Client: The target is a minor tail protein from unclassified Caudoviricetes: MTTLSEIRTALAQTIKEGVDKPLHVYETVEEVANAPCIMIEPFRADYEGAFQRGMHTWEMYVFVLASRAPGSATGQKLLDQMVSGSGPNSVVQILDANPKLGGLHGVDDAACYGMKGYGGSFEWAKVAHVGAILQVRVLIDPDA

The starting antibody Fv is: VH: EVQLQESGPSLVKPSQTLSLTCSVTGDFKQFGSFSWIRKFPGNKLEYMGYIFGKWFKVYHPSLKSRISITRDTSKNQYYLQLNSVTTEDTATYYCASEDRFVWGAGTTVTVSS VL: DIVLTQSPATLSVTPGDSVSLSCRASQSQRSAVHWYQQKSHESPRLLIKYGGKRHSGIPSRFSGSGSGTDFTLSINSVETEDFGMYFCQQENFFIDTFGGGTKLEIK

The two are predicted to dock like this:
């Protein structure tokens, strides 16, 4: 059965490969440093097949973070492109084009269903960024 | 299960700061998402903002200049501060767990002279 | 902001009636809405998540349907305990928003 770690890694890699600019990927909040970056956390999981009979559902939050510093316009522009519903750097479009997350076993579908928290503040230790959350649903066939 | 309980003053004077505490008990994740929501007289609900873990915060744009949401993980508590209140801030204030769909019982705050 | 418009504002019924409550979103929702019930002096209670999934412990007389911009909460054979306020909520745009509510009251 597909694990959370596998889903997180495949989702991050799919997004990173789909975006046409450098993008850092961090596995934990403690590691977050350079922007622009993403960090992915689960928000909800449903093992009862709420969206499709027999499928496990993972709601994943993709935190897209950019530097607040003056002169960081490139990272902020990339953030805006990633959270847009269309365009070559749109995560909605990237996942619509790659709904199997590069062929990760058990993935039936992955889709960005929303964006939340645009302009939100990230603060951990001495690191401060601005960001948004992309809401991604991943359907997993537990029998695959 | 997660249980939430709001606490704080029931009466606040205009221009003062409203401070509320949400105490959380039961089974929850350290990085859970918790929000503050208020219900005005007349049953209108307003989502005031939320905190994910202790490191990501989002505020309603109309409140951004005077709202603060914070967390103390050692006490399992979340806090709301709303500065410079007016009578229009009279409402029932709820804290909620976003990932568990659970709301606290609410605390009614009246802003009046 | 996503505006959720609930109708009717008030619905007066007799126990045993079946009813439908409407929630219309100002933009298409790739995910559906959630439905809450709130009785006087109580916290909101989740009834239906993702437009159609009944939350644990919610009676089967409650059901949800709809997609895109139009969502419906249905209550088959209203019971006396069902009177109160009903709200829809969306959580997948800039910041969460709620509908204005439908009051279900005894006729």
């Amino acid at each position: 059965m597909t694990t959370l770690s596998e889903i997180r890694t495949a989702l991050a890699q799919t997004i990173k490969e789909g975006v046409d600019k450098p993008l850092h990927v961090y596995e934990t909040v403690e590691e977050v440093a350079n922007a622009p970056c993403i960090m992915i956390e689960p928000f909800r999981a449903d093992y009862e097949g709420a969206f499709q009979r027999g499928m496990h559902t993972w709601e994943m939050y993709v935190f897209v973070l950019a530097s607040r510093a003056p002169g960081s316009a490139t990272g902020q522009k990339l953030l805006d492109q990633m959270v847009s519903g269309s365009g070559p750097n749109s995560v909605v479009q990237i996942l619509d084009a790659n709904p199997k997350l590069g062929g990760l076993h058990g993935v039936d579908d992955a889709a960005c269903y929303g964006m939340k928290g645009y302009g939100g503040s990230f603060e951990w230790a001495k690191v401060a960024h601005v960001g948004a959350i992309l809401q991604v649903r991943v359907l997993i066939d537990p029998d695959a | 299960e997660v249980q939430l309980q709001e606490s704080g003053p029931s009466l606040v004077k205009p221009s003062q700061t409203l401070s509320l505490t949400c105490s959380v008990t039961g089974d929850f994740k350290q990085f859970g998402s918790f929000s503050w929501i208020r219900k005005f007289p007349g049953n209108k609900l307003e989502y005031m903002g939320y905190i994910f873990g202790k490191w990501f915060k989002v505020y309603h744009p109309s409140l951004k200049s005077r709202i603060s949401i914070t967390r103390d993980t050692s006490k399992n508590q979340y806090y709301l501060q709303l500065n410079s209140v007016t009578t229009e801030d009279t409402a029932t204030y709820y804290c909620a767990s976003e990932d568990r769909f659970v709301w606290g019982a609410g605390t009614t705050v009246t802003v009046s002279s | 902001d996503i505006v959720l418009t609930q109708s009717p504002a008030t619905l007066s019924v007799t126990p045993g009636d079946s009813v439908s409550l409407s929630c219309r979103a100002s933009q298409s929702q790739r995910s559906a809405v959630h439905w809450y019930q709130q009785k006087s002096h109580e916290s909101p209670r989740l009834l239906i998540k993702y437009g159609g999934k009944r939350h644990s412990g919610i009676p089967s007389r409650f059901s949800g349907s709809g997609s895109g911009t139009d969502f419906t909460l249905s209550i088959n054979s209203v019971e006396t305990e069902d009177f109160g306020m009903y709200f829809c909520q969306q959580e997948n745009f800039f910041i969460d928003t709620f509908g204005g509510g439908t009051k279900l009251e005894i006729k």

Consultant: Every structure and binding effect here is a computer prediction, not a measurement.

Client: Numbering sequentially along the heavy (HC) and light (LC) chains, are glycines in place of HC Trp55 and LC Arg30 likely to make the binder stickier?

Consultant: No, likely far less sticky. HC Trp55, in CDR-H2, lies against the target's Val29, Met39, Phe63, Phe122 and Trp124. LC Arg30, in CDR-L1, forms a salt bridge with target Asp96. Neither glycine holds a contact and the pose shifts, so the start remains the working design.

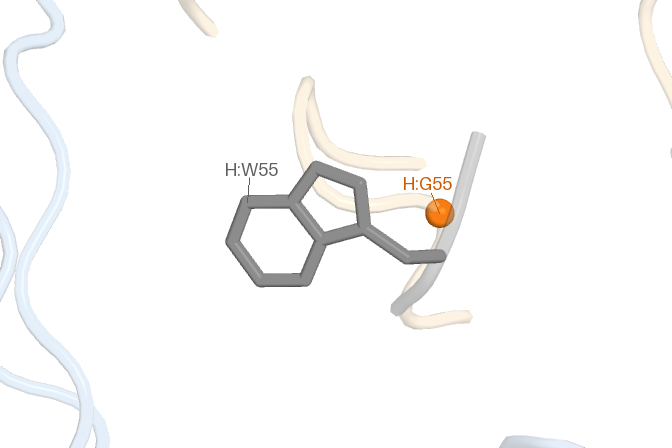
Glycine in place of HC Trp55, with the old binder overlaid on the new pose; close-ups show old side chains gray, new ones orange and any target residues blue. Each close-up shows one of several predicted models, with close polar atoms joined by dashes; the text goes by what most predictions agree on, which may be fewer bonds.

Client: Does methionine in place of HC Lys54 strengthen or weaken the complex?

Consultant: Neither, by prediction. Both long side chains rest on target Trp124, suggesting the charge matters little. Lysine stays.

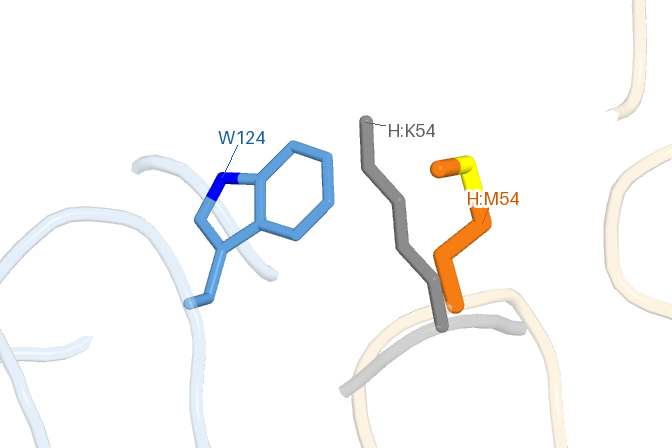
Methionine in place of HC Lys54, by target Trp124.

Client: Quick check on asparagine in place of HC Asp99 and isoleucine in place of LC Phe94: gain, loss or wash?

Consultant: A predicted gain, and both enter the working design. In CDR-H3, asparagine keeps the contact with target Phe43 and adds a hydrogen bond through its backbone to target Arg44. In CDR-L3, isoleucine only grazes target Gly117 and Tyr118, but LC Phe93 now bonds to their backbone. Neither mutation can be credited alone.

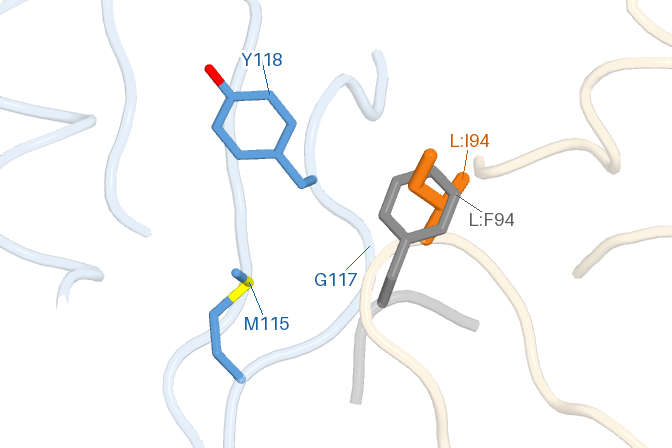
Isoleucine in place of LC Phe94, by target Met115, Gly117 and Tyr118.

Client: Do leucine in place of HC Phe52 and tyrosine in place of LC Phe93 enhance affinity over the working design?

Consultant: No, predicted affinity is diminished. Tyrosine preserves the old contacts, while leucine keeps target Tyr61 and Phe63 but loses Glu41. HC Glu98 also lets go of target Phe43 and Arg44. Leucine may fill the space less well than a ring.

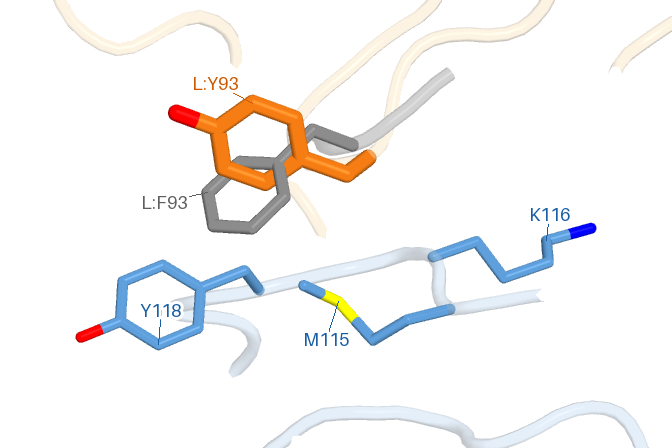
Tyrosine in place of LC Phe93, by target Met115, Lys116 and Tyr118.

Client: Is the binder worse with methionine in place of HC Phe52 and glutamine in place of HC Trp55?

Consultant: Yes, it is predicted to bind far worse. Methionine trades target Glu41 for Ile133. Glutamine retains only target Val29 and Phe122, giving up the rest of tryptophan's patch and its backbone bond to Glu123. This largely hydrophobic surface probably needs broad rings.

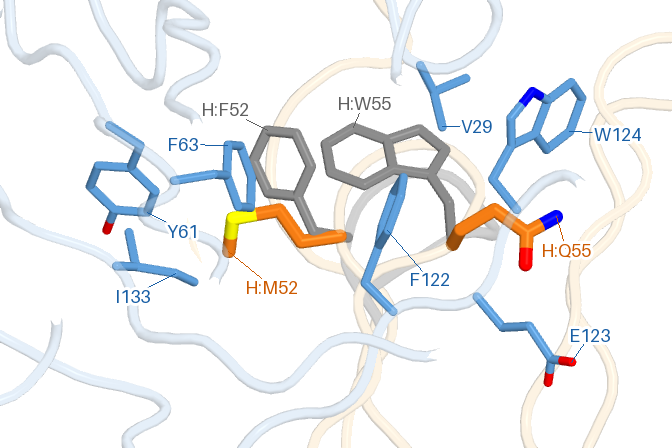
Methionine and glutamine in place of HC Phe52 and Trp55, by target Val29, Phe63 and Phe122.

Client: Are aspartate in place of HC Asn99, glycine in place of LC Arg30 and arginine in place of LC Glu91 likely to make it stickier?

Consultant: No, likely less sticky. Aspartate drops the bond to target Arg44, and glycine loses target Cys112 and Tyr113. Arginine turns a salt bridge with target Lys116 into a meeting of positive charges. Any of these could contribute.

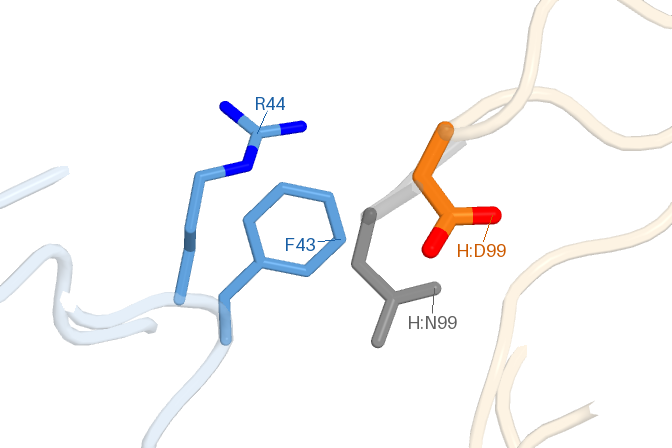
Aspartate in place of HC Asn99, by target Phe43 and Arg44.

Client: Does leucine in place of LC Arg30, alone, strengthen or weaken the complex?

Consultant: It greatly weakens the modelled complex. Arginine donates a hydrogen bond to the backbone of target Cys112 and leans on Tyr113; leucine does neither. Arginine's reach and polar tip both seem useful.

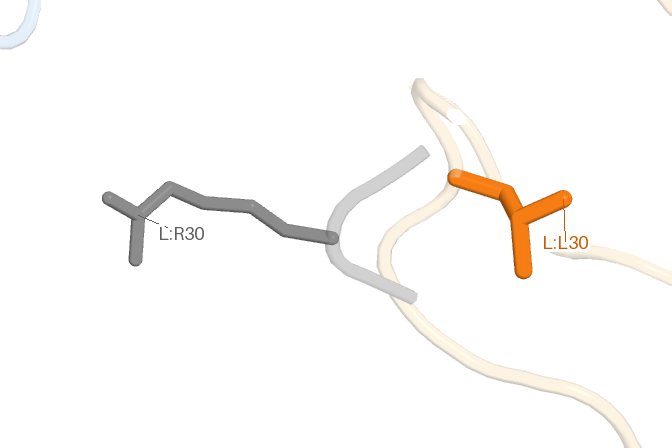
Leucine in place of LC Arg30, with the old binder overlaid on the new pose.

Client: Isoleucine in place of HC Tyr50, aspartate in place of HC Glu98, and lysine in place of LC Arg30: gain, loss or wash?

Consultant: A large predicted loss. Isoleucine leaves target Lys116 and Ile133, aspartate leaves Phe43 and Arg44, lysine leaves Cys112 and Tyr113, and the pose moves. Keeping the charges while shortening side chains does not preserve these contacts.

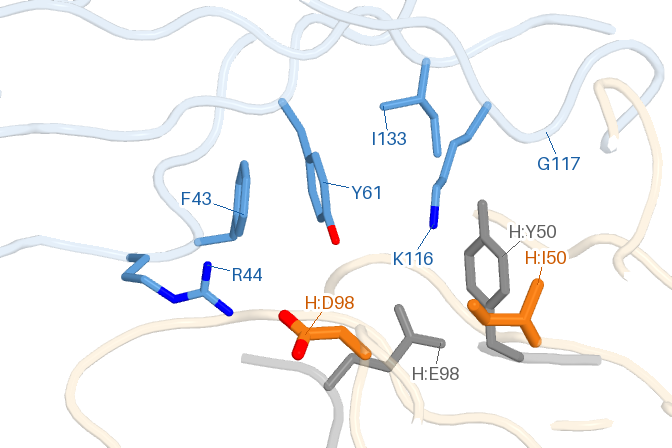
Isoleucine and aspartate in place of HC Tyr50 and Glu98, by target Phe43, Arg44, Lys116 and Ile133.

Client: Does glutamate in place of LC Phe93 enhance affinity?

Consultant: No, computed affinity falls. The backbone bonds to target Gly117 and Tyr118 survive, as does contact with Met115, but packing against Tyr118 disappears. An aromatic ring probably suits that neighbor better than a charge.

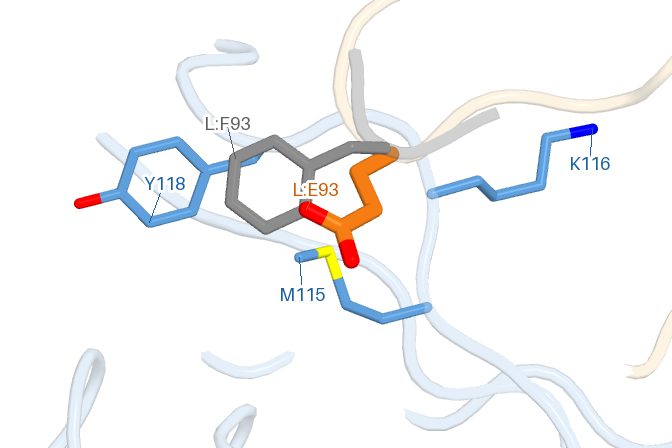
Glutamate in place of LC Phe93, by target Met115, Lys116 and Tyr118.

Client: Is the binder worse with valine in place of HC Phe31 and asparagine in place of LC Asp96?

Consultant: Yes, far worse in the prediction. Valine loses a glancing CDR-H1 contact with target Pro42, and neutral asparagine cannot keep the salt bridge to target Lys116. The bridge is the likelier cause, though it isn't isolated.

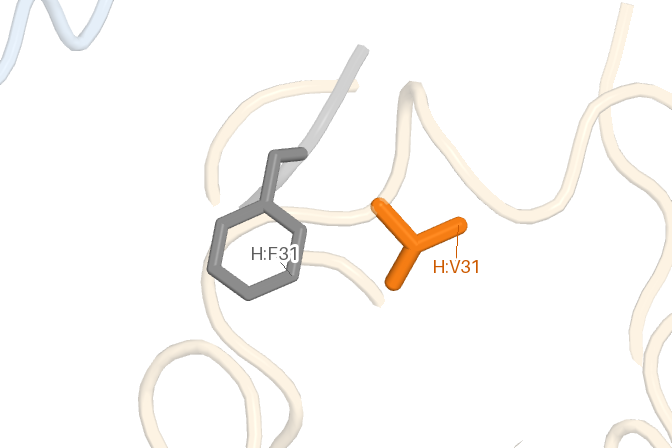
Valine in place of HC Phe31, with the old binder overlaid on the new pose.

Client: Is histidine in place of HC Lys57 likely to make it stickier?

Consultant: No, likely much less sticky. Histidine keeps the backbone bond to target Ser121 and even adds a bond, so its own contacts don't explain this. Nearby, HC Trp55 loses target Glu41 and Glu123.

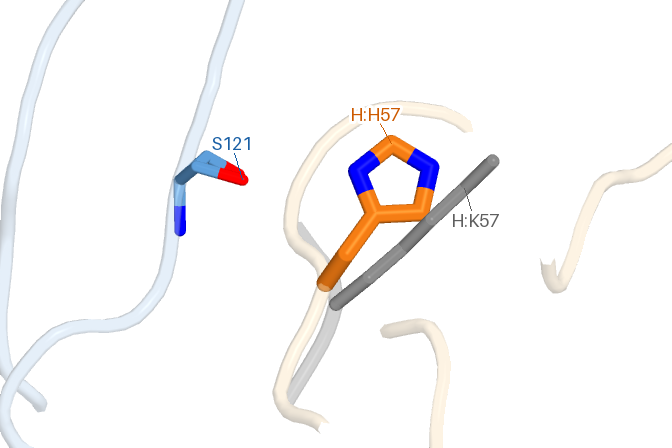
Histidine in place of HC Lys57, by target Ser121.

Client: Does arginine in place of LC Asn92 strengthen or weaken the complex?

Consultant: It is predicted to weaken it sharply. Both residues only brush target Lys116, but the neighboring LC Glu91 loses its salt bridge to that lysine. Extra positive charge may disrupt the pairing.

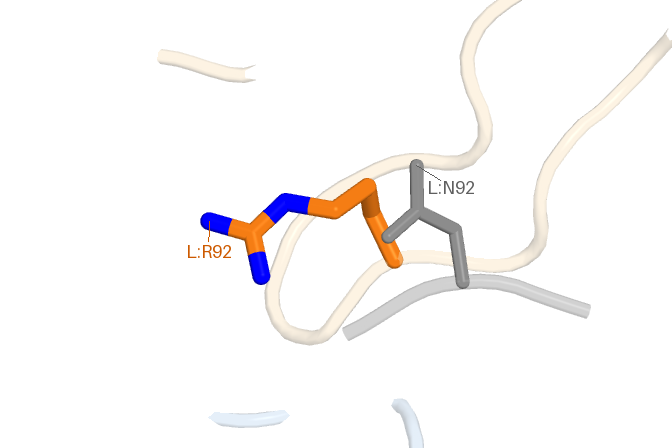
Arginine in place of LC Asn92.

Client: Arginine in place of HC Phe56, phenylalanine in place of LC Tyr50, and glutamine in place of LC Phe93: gain, loss or wash?

Consultant: A large predicted loss, with no reliable pose to read. In the working design, HC Phe56 nestles among target Phe63, Phe122 and Ile133, plausibly a poor home for a charge. The other mutations remove a CDR-L2 hydroxyl bonded to target Arg44 and Glu59, and the ring against target Tyr118.

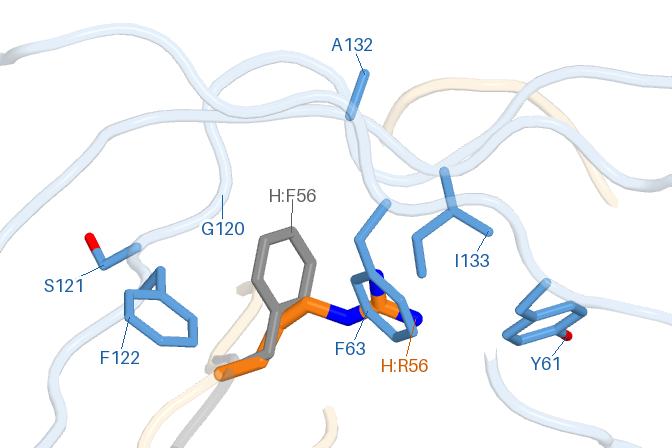
Arginine in place of HC Phe56, overlaid on the earlier pose, by target Phe63, Phe122 and Ile133.

Client: Do threonine in place of HC Ser33, methionine in place of HC Phe56 and glutamate in place of HC Lys57 enhance affinity?

Consultant: No, expected affinity is greatly diminished, and the pose is again uncertain. HC Ser33 only skims target Phe43 and HC Lys57 binds through its backbone, so the lost ring is a suspect, but unproven.

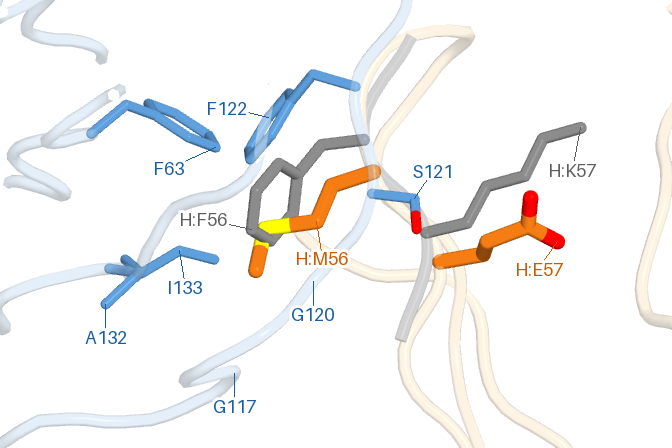
Methionine and glutamate in place of HC Phe56 and Lys57, by target Phe63, Ser121 and Phe122.

Client: Is the binder worse with leucines in place of HC Tyr50 and HC Lys57, and tyrosine in place of HC Phe101?

Consultant: No, it is predicted to bind about the same, so none is kept. HC Leu50 gives up most of tyrosine's packing, HC Leu57 retains the bond to target Ser121, and HC Tyr101 adds a hydrogen bond to target Arg44. These may offset one another.

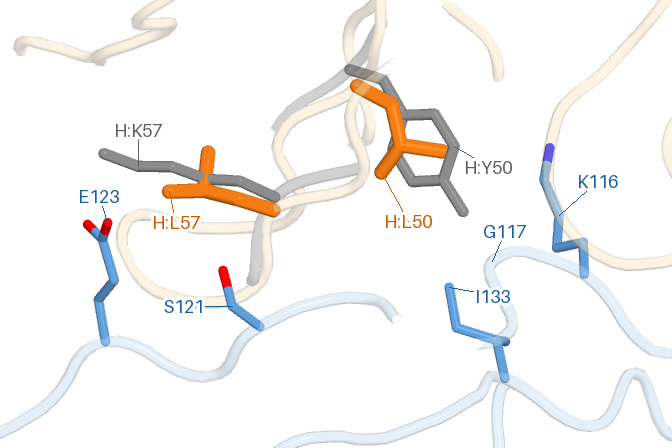
Leucines in place of HC Tyr50 and Lys57, by target Lys116, Ser121 and Ile133.

Client: Is serine in place of HC Lys54 likely to make it stickier?

Consultant: Yes, likely stickier, and it joins the working design. Serine has less contact with target Trp124, so contacts don't explain the gain. Since methionine changed little, small size may matter more than losing the charge.

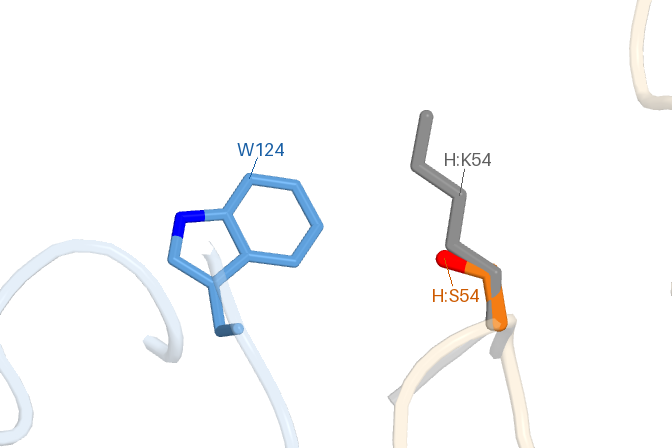
Serine in place of HC Lys54, by target Trp124.

Client: Do tyrosine in place of HC Phe52, aspartate in place of LC Ser31 and glutamine in place of LC Tyr50 strengthen or weaken the complex?

Consultant: They strengthen the predicted complex, and all are kept. Tyrosine still lies against target Glu41, Tyr61 and Phe63, and its hydroxyl can now bond to the backbone of Pro42. Neither new LC residue holds a steady contact, while LC Arg30 gains bonds to target Met115 and Gln135. The credit can't be divided.

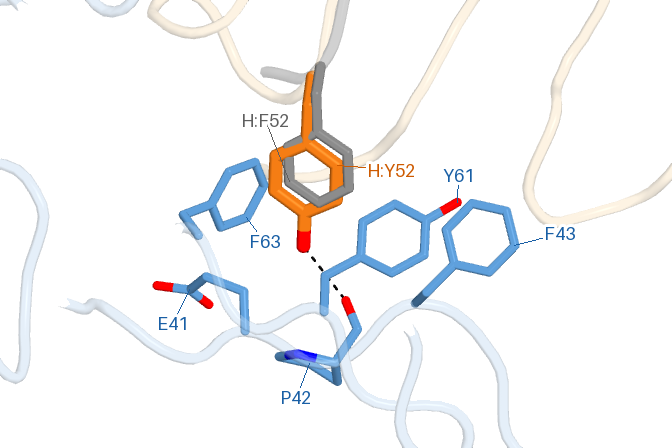
Tyrosine in place of HC Phe52, by target Glu41, Pro42, Tyr61 and Phe63.

Client: Which design is best overall?

Consultant: That one, predicted to bind far better than the start. It carries HC Tyr52, Ser54 and Asn99, with LC Asp31, Gln50 and Ile94: VH: EVQLQESGPSLVKPSQTLSLTCSVTGDFKQFGSFSWIRKFPGNKLEYMGYIYGSWFKVYHPSLKSRISITRDTSKNQYYLQLNSVTTEDTATYYCASENRFVWGAGTTVTVSS VL: DIVLTQSPATLSVTPGDSVSLSCRASQSQRDAVHWYQQKSHESPRLLIKQGGKRHSGIPSRFSGSGSGTDFTLSINSVETEDFGMYFCQQENFIIDTFGGGTKLEIK

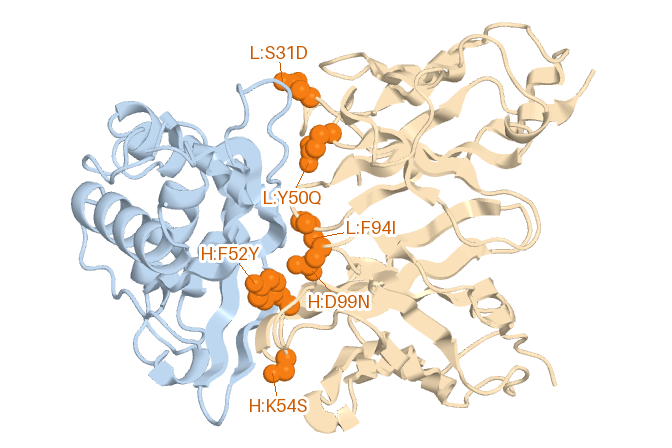
The final complex, target pale blue and binder pale orange, with changed side chains as orange spheres.

Client: What does this target want from a binder?

Consultant: The predictions favor aromatics at HC 52, 55 and 56, covering the strands around target Phe63 and Phe122, and a small residue at HC 54. HC Glu98 and Asn99 hold target Phe43 and Arg44. The light chain does best with arginine at 30 for long-reaching hydrogen bonds, an aromatic at 93 beside target Met115 and Tyr118, and acids at 91 and probably 96 near target Lys116. The predictions argue against stripping out those rings, replacing LC Arg30, putting histidine at HC 57, or bringing positive charge near target Lys116.